# Editing an antibody Fv against the protocatechuate 4,5-dioxygenase beta chain

The starting design is an antibody Fv that sits across a helical patch and an adjoining loop of its target, the protocatechuate 4,5-dioxygenase beta chain from Burkholderiales. All structures and binding outcomes described here are computed predictions, not measurements.

Target sequence, possibly one domain of the protein: MSASRRPPVELHRLISELVRNPELVARLREAPDQVHEAFGVPEDQRAQLNADPRKALRDLEVHPNLQFKYLGARGLLKLAPATISPFLEKRGPDNGSDC

Starting design: VH: QITLKESGPTLVKPTQTLTLTCTVSGFSLRDYFIHWIRQPPGKALEWLGVIVDENIIVYNAAFMSRLTITKDNSKNQVVLTMNNMDPVDTATYYCARSYGDDDPFDYWGQGTLVTVSS VL: DIQMTQSPSSLSASVGDRVTITCKASQDIDDDLAWYQQKPGKAPKLLIYDATSRATGVPDRFSGSGYGTDFTFTISSLQPEDIATYFCQQVDSSPWTFGQGTKLEIK

Co-folded model of the target and the binder:
Amino acid sequence: MSASRRPPVELHRLISELVRNPELVARLREAPDQVHEAFGVPEDQRAQLNADPRKALRDLEVHPNLQFKYLGARGLLKLAPATISPFLEKRGPDNGSDC
Amino acid sequence: QITLKESGPTLVKPTQTLTLTCTVSGFSLRDYFIHWIRQPPGKALEWLGVIVDENIIVYNAAFMSRLTITKDNSKNQVVLTMNNMDPVDTATYYCARSYGDDDPFDYWGQGTLVTVSS
Amino acid sequence: DIQMTQSPSSLSASVGDRVTITCKASQDIDDDLAWYQQKPGKAPKLLIYDATSRATGVPDRFSGSGYGTDFTFTISSLQPEDIATYFCQQVDSSPWTFGQGTKLEIK
Repeated sequence: MSASRRPPVELHRLISELVRNPELVARLREAPDQVHEAFGVPEDQRAQLNADPRKALRDLEVHPNLQFKYLGARGLLKLAPATISPFLEKRGPDNGSDC
Repeated sequence: QITLKESGPTLVKPTQTLTLTCTVSGFSLRDYFIHWIRQPPGKALEWLGVIVDENIIVYNAAFMSRLTITKDNSKNQVVLTMNNMDPVDTATYYCARSYGDDDPFDYWGQGTLVTVSS
Repeated sequence: DIQMTQSPSSLSASVGDRVTITCKASQDIDDDLAWYQQKPGKAPKLLIYDATSRATGVPDRFSGSGYGTDFTFTISSLQPEDIATYFCQQVDSSPWTFGQGTKLEIK
């Protein structure tokens, strides 16, 4: 059974918490593996994330919008984080009209 | 079979608002990012923006004051709204998809020509 | 914004010829470059991604090379169906930007 078929439940919980926790975002940027471990992310998934976070997210089949949120929290996006609230609750048309 | 198709008006008067709809089939909008791109006649393609999620949109700064991109996952539709159209905005408008924020566009619509004139 | 400068703007070649098109980025974009083919009246088609990788179903006469700022797209043996405009795109940092295109014609 390959690691790529194991669902990344703990990583998904971590990402969902990033939206409402600026301190967690700061900790993830500063010491990502400590945060992964604290959320109980399995060792094989942590090893992949430590080696190459972009590849790990794809190989773990993390949903694309969650990949975007994780990469944004870590400051790794190539798309400019010009959206008004990539990690926050839904916003109306103002998300589309402002920088 | 993966398809994207742009629809909307082909002629718009200056100052009017353009609304274009990208209708997709063969994949879920939940799984892919949808971009809008345009090509003015005889010029290079211009990237307008991308919608990642209902609440996460990235616009090209050159157009962002005039653009709104929205999506409805249940209708398989992404909508571009561009305010205050000008004759220089005459172009073929495309929608296209990508998987992640560093991927190119693997499928494009055929495009729709929008002419802006009095 | 990263400017993509493509050359030549047009070229004419014979069936069987080797065709080379270049794309230069105004700053280092690693390998975050794609090549597209667009036939008249048709949607663009992705040929090459990550500078060198062929997209699914793309014949192996199409290839790409380069890293950093200087990129090359090659058709090893031109076929009649390769009449099209070819353009590059960077996906290194937004806004995504494109080369102005190379119109390829058969003599």

Residues are numbered sequentially along each chain, and the binder's are marked heavy or light.

Acidic binder side chains face basic ones on the target. In CDR-H3, heavy Asp101, Asp102 and Asp103 form a network of salt bridges with target Arg54 and Arg58, while light Asp32 pairs with target Lys78. Next door, target Leu79 rests among heavy Trp47, heavy Val50, light Ser94 and light Trp96. On the helical patch, heavy Phe33, Val52 and Ile56 gather around target Phe68.

## Step 1: heavy Val50Leu

Heavy Val50Leu, in CDR-H2, is predicted to impair binding severely. The valine packs against target Leu79, whereas the leucine variant cannot be placed reliably on the target. Both side chains are hydrophobic, so the likely problem is shape: the longer leucine may take up room that target Leu79 needs. The starting design remains the running best.

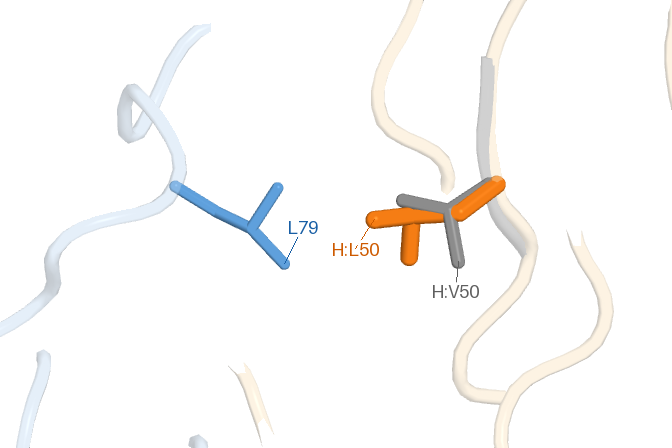
Heavy Val50Leu is overlaid on the earlier pose beside target Leu79, with the old side chain gray, the new one orange and the target blue. Each close-up shows one of several predicted models, with close polar atoms joined by dashes; a bond that most other predictions lack is treated as absent in the text.

## Step 2: light Asp32Leu

Predicted affinity is lower with light Asp32Leu, in CDR-L1. The aspartate forms a salt bridge with target Lys78, which uncharged leucine cannot do. No dependable pose emerges, so the missing charge is a plausible explanation only. The edit is dropped.

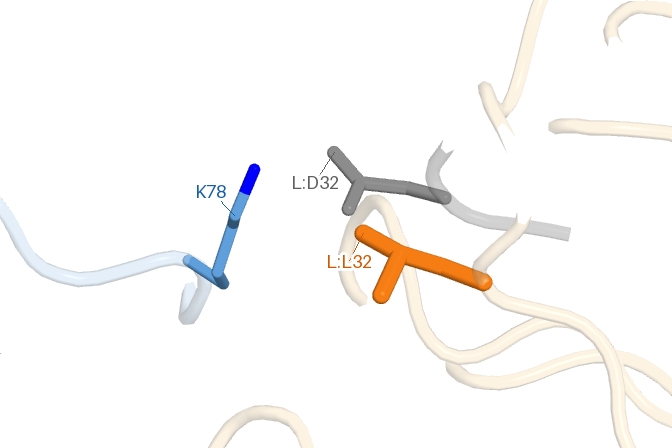
Light Asp32Leu is shown with target Lys78.

## Step 3: heavy Arg30Ile + heavy Gly100Ser + light Asp32Trp + light Ser94Thr

Combining heavy Arg30Ile + Gly100Ser with light Asp32Trp + Ser94Thr is expected to give a weaker binder. Both heavy positions only graze the target, before and after. Light Trp32 lies against target Lys78, whose salt bridge passes to light Asp92. In CDR-L3, light Thr94 still touches target Leu79 but lacks the serine's hydrogen bonds to the backbone of target Lys78 and Ala80. The light edits look the likelier cause, though neither is isolated, and none of the four is kept.

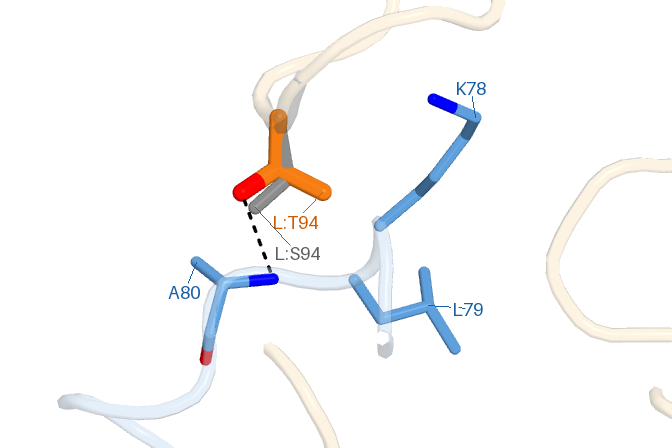
Light Ser94Thr appears beside target Lys78, Leu79 and Ala80.

## Step 4: light Val91Leu

Light Val91Leu, in CDR-L3, is predicted to improve binding. Either side chain merely brushes target Lys78, and the contacts that change are in CDR-H3. Heavy Asp101 now packs against target Lys78 and leaves target Phe68. Heavy Asp102 gains a salt bridge to the same lysine, giving up its bridge to target Arg58 and its packing against target Arg54. The larger leucine may act indirectly, nudging the acidic loop toward the lysine. This variant becomes the running best.

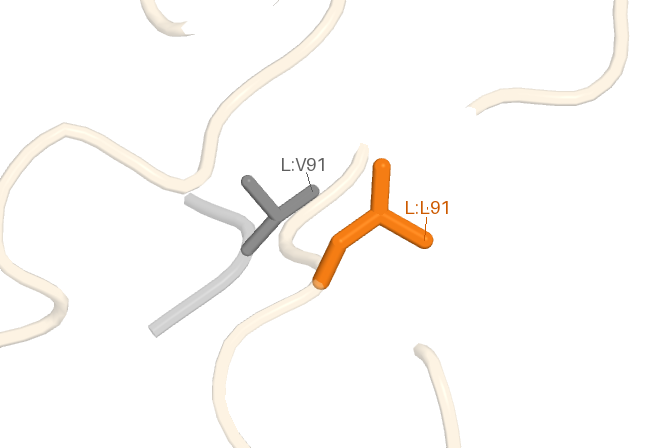
Light Val91Leu is shown with no target residue near enough to draw.

## Step 5: heavy Val58Leu

With heavy Val58Leu, in CDR-H2, predicted affinity is essentially unchanged. The valine touches target Leu79, and in a shifted pose the leucine also reaches target Phe68 and Ala80. Wider hydrophobic contact brings no evident benefit here, so the valine stays.

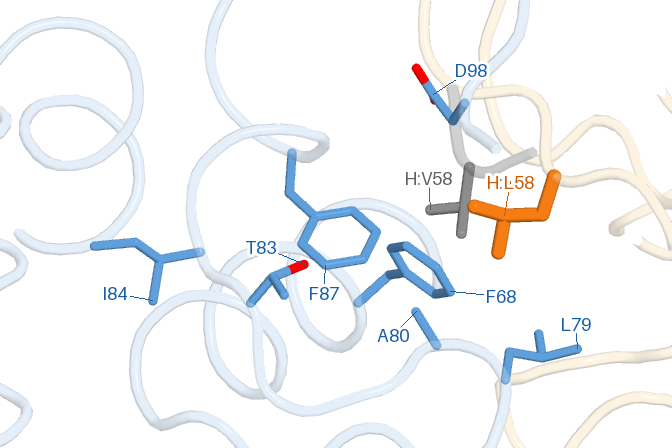
Heavy Val58Leu is drawn among target residues including Phe68, Leu79 and Ala80.

## Step 6: heavy Tyr99Ile

The heavy Tyr99Ile variant is expected to be a weaker binder. This CDR-H3 tyrosine lies against target Pro64, while isoleucine meets target Arg58 and makes a backbone hydrogen bond to target Gln67. The pose moves, drawing CDR-H2 against target Pro64 and Asn65. Meanwhile heavy Phe33 leaves target Phe68, and heavy Asp101 loses its packing against target Lys78 and its hydrogen bond to target Leu79. These losses may outweigh the gains, and the edit is set aside.

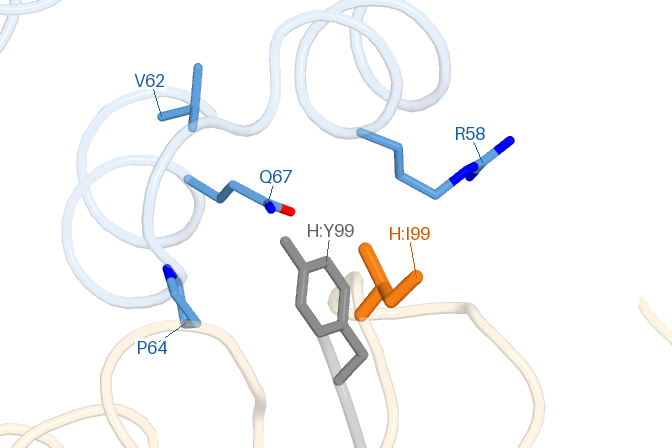
Heavy Tyr99Ile is shown with target Arg58, Val62, Pro64 and Gln67.

## Step 7: heavy Arg30Asp + Asn55Asp + Ile56Thr + Asp103Ser

Heavy Arg30Asp + Asn55Asp + Ile56Thr + Asp103Ser leaves predicted binding about where it was. Although the pose shifts, heavy Asp30 keeps the backbone hydrogen bond to target His63, and heavy Thr56 meets target Phe68 as the isoleucine does. Heavy position 55 loses only a glancing contact. Heavy Ser103 gives up the salt bridge to target Arg58, suggesting that this bridge is dispensable or that the other edits offset its loss. The running best is unchanged.

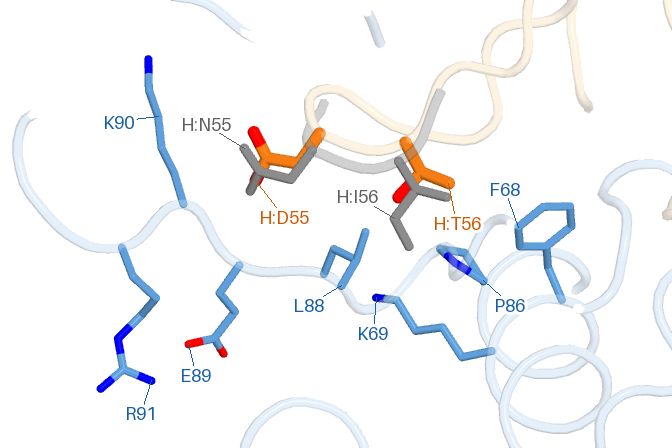
Heavy Asn55Asp + Ile56Thr appears with target residues including Phe68, Lys69, Glu89 and Lys90.

## Step 8: light Asp92Trp

Light Asp92Trp, in CDR-L3, makes little difference to predicted affinity. Aspartate and tryptophan alike only skim target Lys78, and elsewhere heavy Met64 picks up contact with target Cys99. Tolerance of such different side chains suggests a peripheral position. The edit is not carried forward.

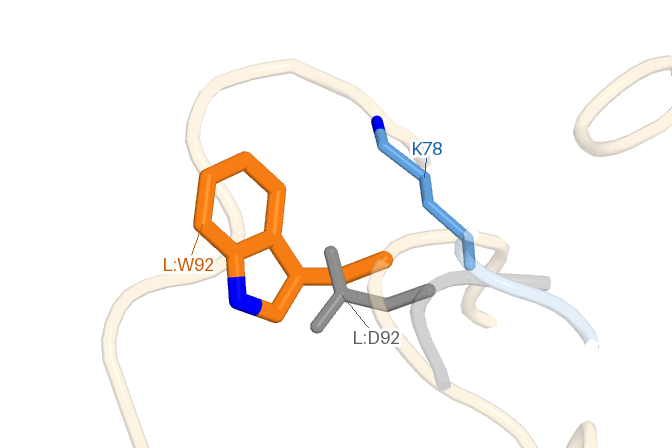
Light Asp92Trp is drawn near target Lys78.

## Step 9: heavy Arg30Leu + Asp101Tyr

Predicted affinity is higher with heavy Arg30Leu + Asp101Tyr. In CDR-H1, heavy Leu30 loses the backbone hydrogen bond to target His63. Heavy Tyr101 gives up the salt bridge to target Arg54 and the hydrogen bond to target Leu79, but still packs along the target loop and adds target Phe68.

In the shifted pose, heavy Phe33 moves from target Phe68 to Asn65, and heavy Trp47 and Val50 release target Leu79. An aromatic ring plausibly suits the hydrophobic surface around target Phe68 and Leu77, although the effects of the two edits cannot be separated. Both enter the running best.

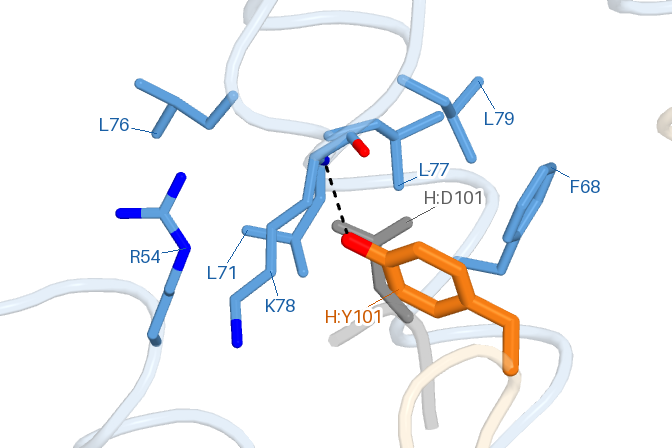
Heavy Asp101Tyr is shown among target residues including Arg54, Phe68, Leu77, Lys78 and Leu79.

## Step 10: heavy Asp102Asn + light Ser94Asp

Heavy Asp102Asn + light Ser94Asp is predicted to impair binding greatly. In the running best, heavy Asp102 bridges to target Arg58 and Lys78, and light Ser94 lies along the target loop. The variant has no trustworthy pose, but chemistry suggests two costs: asparagine removes the bridging charge, and the new aspartate puts a charge beside hydrophobic target Leu79. Neither edit is kept.

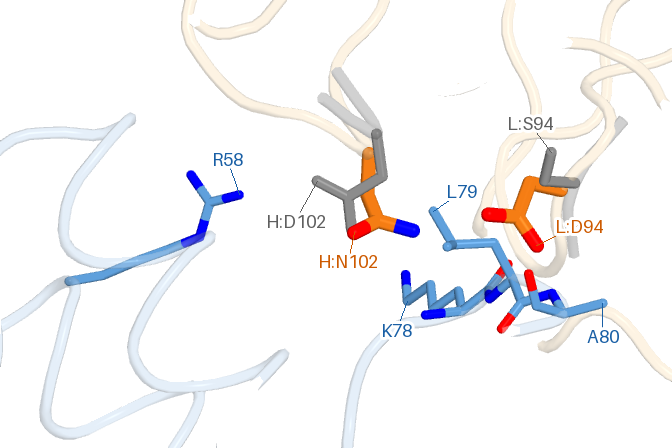
Heavy Asp102Asn + light Ser94Asp is overlaid on the earlier pose with target Arg58, Lys78, Leu79 and Ala80.

## Step 11: heavy Asp31Arg + Tyr99Asn

A much weaker binder is expected from heavy Asp31Arg + Tyr99Asn. Heavy Asp31 scarcely reaches the target, whereas the arginine forms a salt bridge with target Glu61 and a hydrogen bond with target His63. Heavy Asn99 exchanges the tyrosine's packing against target Pro64 for a backbone hydrogen bond to target Gln67. These contacts look reasonable and do not explain so large a drop. The running best stands.

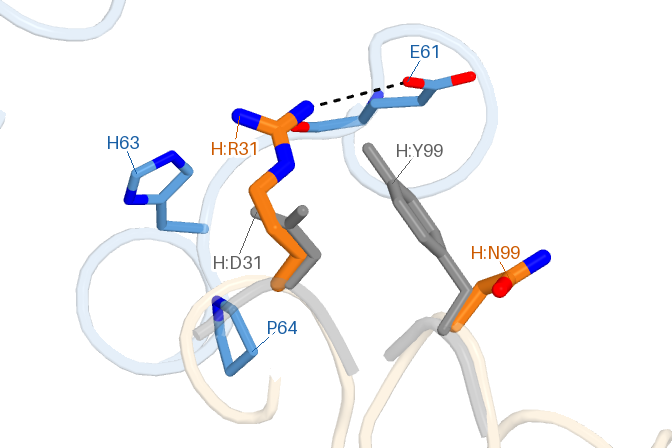
Heavy Asp31Arg + Tyr99Asn is shown with target Glu61, His63 and Pro64, with the earlier binder overlaid on the new pose.

## Step 12: heavy Tyr99Leu + Asp102Glu

Predicted affinity is far lower for heavy Tyr99Leu + Asp102Glu, and the variant's placement is uncertain. Leucine removes the ring that rests on target Pro64. Glutamate keeps its charge but holds it farther out, perhaps too far to pair well with target Arg58 and Lys78. Either edit could be responsible, and both are dropped.

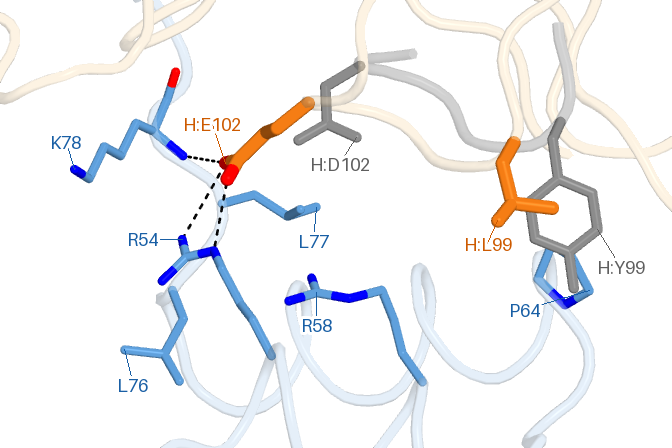
Heavy Tyr99Leu + Asp102Glu appears with target residues including Arg54, Arg58, Pro64 and Lys78.

## Step 13: heavy Phe33His + heavy Val58His + heavy Asp103Gln + light Leu91Tyr

Together, heavy Phe33His + Val58His + Asp103Gln and light Leu91Tyr are predicted to impair binding sharply. The histidines put polar rings where heavy Phe33 meets target Pro64 and Asn65 and where heavy Val58 meets target Phe68 and Leu79. Glutamine removes a charge facing target Arg58, and tyrosine adds bulk in CDR-L3. Disrupted hydrophobic packing is a reasonable guess, but there is no reliable pose to check it against. The set is discarded.

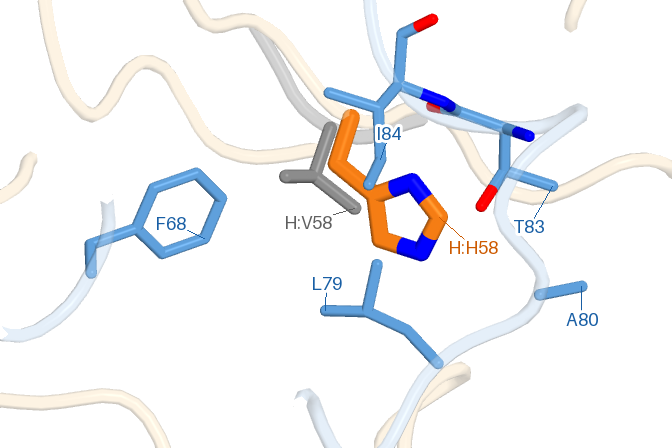
Heavy Val58His is overlaid on the earlier pose near target Phe68, Leu79, Ala80, Thr83 and Ile84.

## Step 14: heavy Ile56Leu + heavy Val58Leu + heavy Asp102Glu + light Ser93Val

The variant with heavy Ile56Leu + Val58Leu + Asp102Glu and light Ser93Val is expected to be a far weaker binder. Both leucines keep contact with target Phe68. Light Val93 gains packing against target Lys78 and Ala80, while light Ser94 leaves target Leu79. Heavy Glu102 loses the aspartate's salt bridges to target Arg58 and Lys78. That loss is the leading suspect and fits steps 10 and 12, though it is not tested alone. None of these edits is kept.

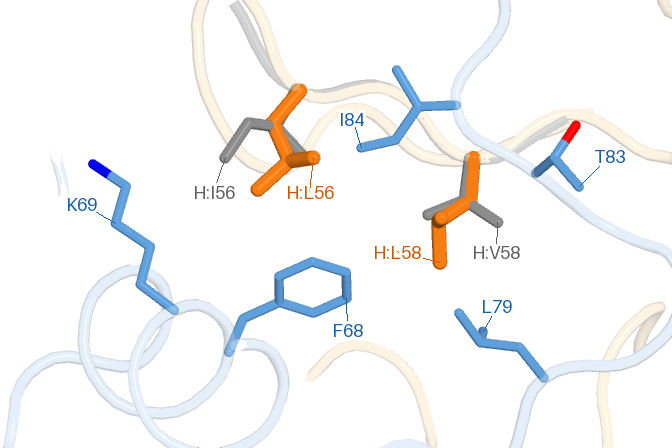
Heavy Ile56Leu + Val58Leu is drawn with target residues including Phe68, Lys69 and Leu79, with the earlier binder overlaid on the new pose.

## Step 15: heavy Ile57Val + Tyr99Asn + Tyr101Asp + Asp103Ser

Heavy Ile57Val + Tyr99Asn + Tyr101Asp + Asp103Ser is predicted to improve binding. The restored heavy Asp101 regains its salt bridge to target Arg54 and hydrogen bonds to the backbone of both target Lys78 and Leu79. Heavy Phe33, Trp47 and Val50 close around that leucine. Heavy Asn99 leaves target Pro64 to pack against target Arg58 and make a backbone hydrogen bond to target Gln67. Heavy Val57 loses contact with target Ser85, and heavy Ser103 forgoes the bridge to target Arg58.

A better seated target loop may explain the gain, but no single edit can claim it. Heavy Asn99 also appears in step 11 with the opposite outcome, so the accompanying edits evidently matter. All four are carried forward.

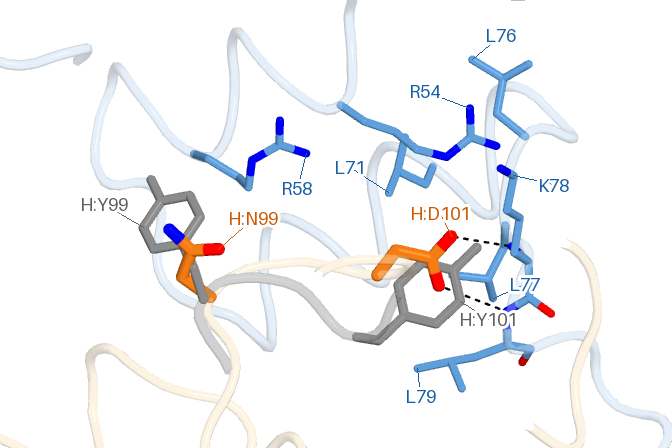
Heavy Tyr99Asn + Tyr101Asp is shown with target residues including Arg54, Arg58, Lys78 and Leu79, with the earlier binder overlaid on the new pose.

## The final design

The step 15 variant is the best overall. It differs from the start by heavy Arg30Leu + Ile57Val + Tyr99Asn + Asp103Ser and light Val91Leu. Its predicted affinity is far higher than the starting design's, and its interface is modelled with moderate confidence.

Final sequence: VH: QITLKESGPTLVKPTQTLTLTCTVSGFSLLDYFIHWIRQPPGKALEWLGVIVDENIVVYNAAFMSRLTITKDNSKNQVVLTMNNMDPVDTATYYCARSNGDDSPFDYWGQGTLVTVSS VL: DIQMTQSPSSLSASVGDRVTITCKASQDIDDDLAWYQQKPGKAPKLLIYDATSRATGVPDRFSGSGYGTDFTFTISSLQPEDIATYFCQQLDSSPWTFGQGTKLEIK

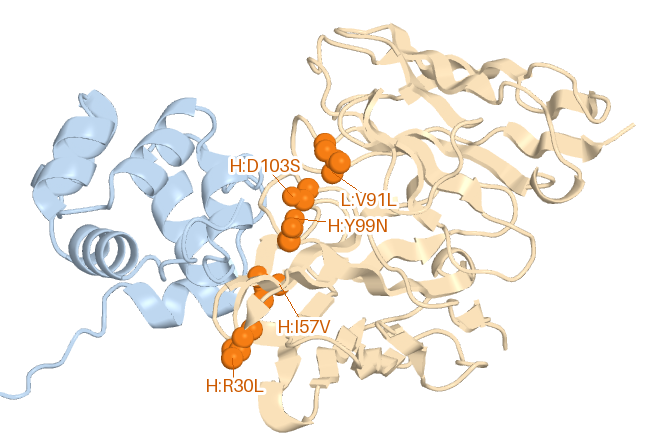
The final complex is shown with the target pale blue, the binder pale orange and the side chains that differ from the start as orange spheres.

## What this target wants from a binder

The predictions favor well placed acidic side chains facing target Arg54, Arg58 and Lys78. Light Asp32 and heavy Asp102 are the clearest cases: every variant replacing either fares worse, even with glutamate at heavy 102, though that position changes only alongside others. Heavy Asp103 appears dispensable. Heavy 101 accepts aspartate or tyrosine, both of which pack along the target loop and hydrogen bond to its backbone.

They also favor a hydrophobic surface for target Pro64, Phe68 and Leu79, built from heavy Phe33, Trp47, Val50, Val52, Ile56 and Val58 and light Trp96. Light Ser94 suits the edge of the loop, and leucine is preferred to valine at light 91. Heavy 99 can be tyrosine or, in the final combination, asparagine.

The predictions argue against leucine at heavy 50, isoleucine at heavy 99 and nonpolar side chains at light 32. More tentatively, they disfavor histidines in the hydrophobic surface. Extra contacts at the rim do not reliably raise predicted affinity, so the central charge pairs and packing come first.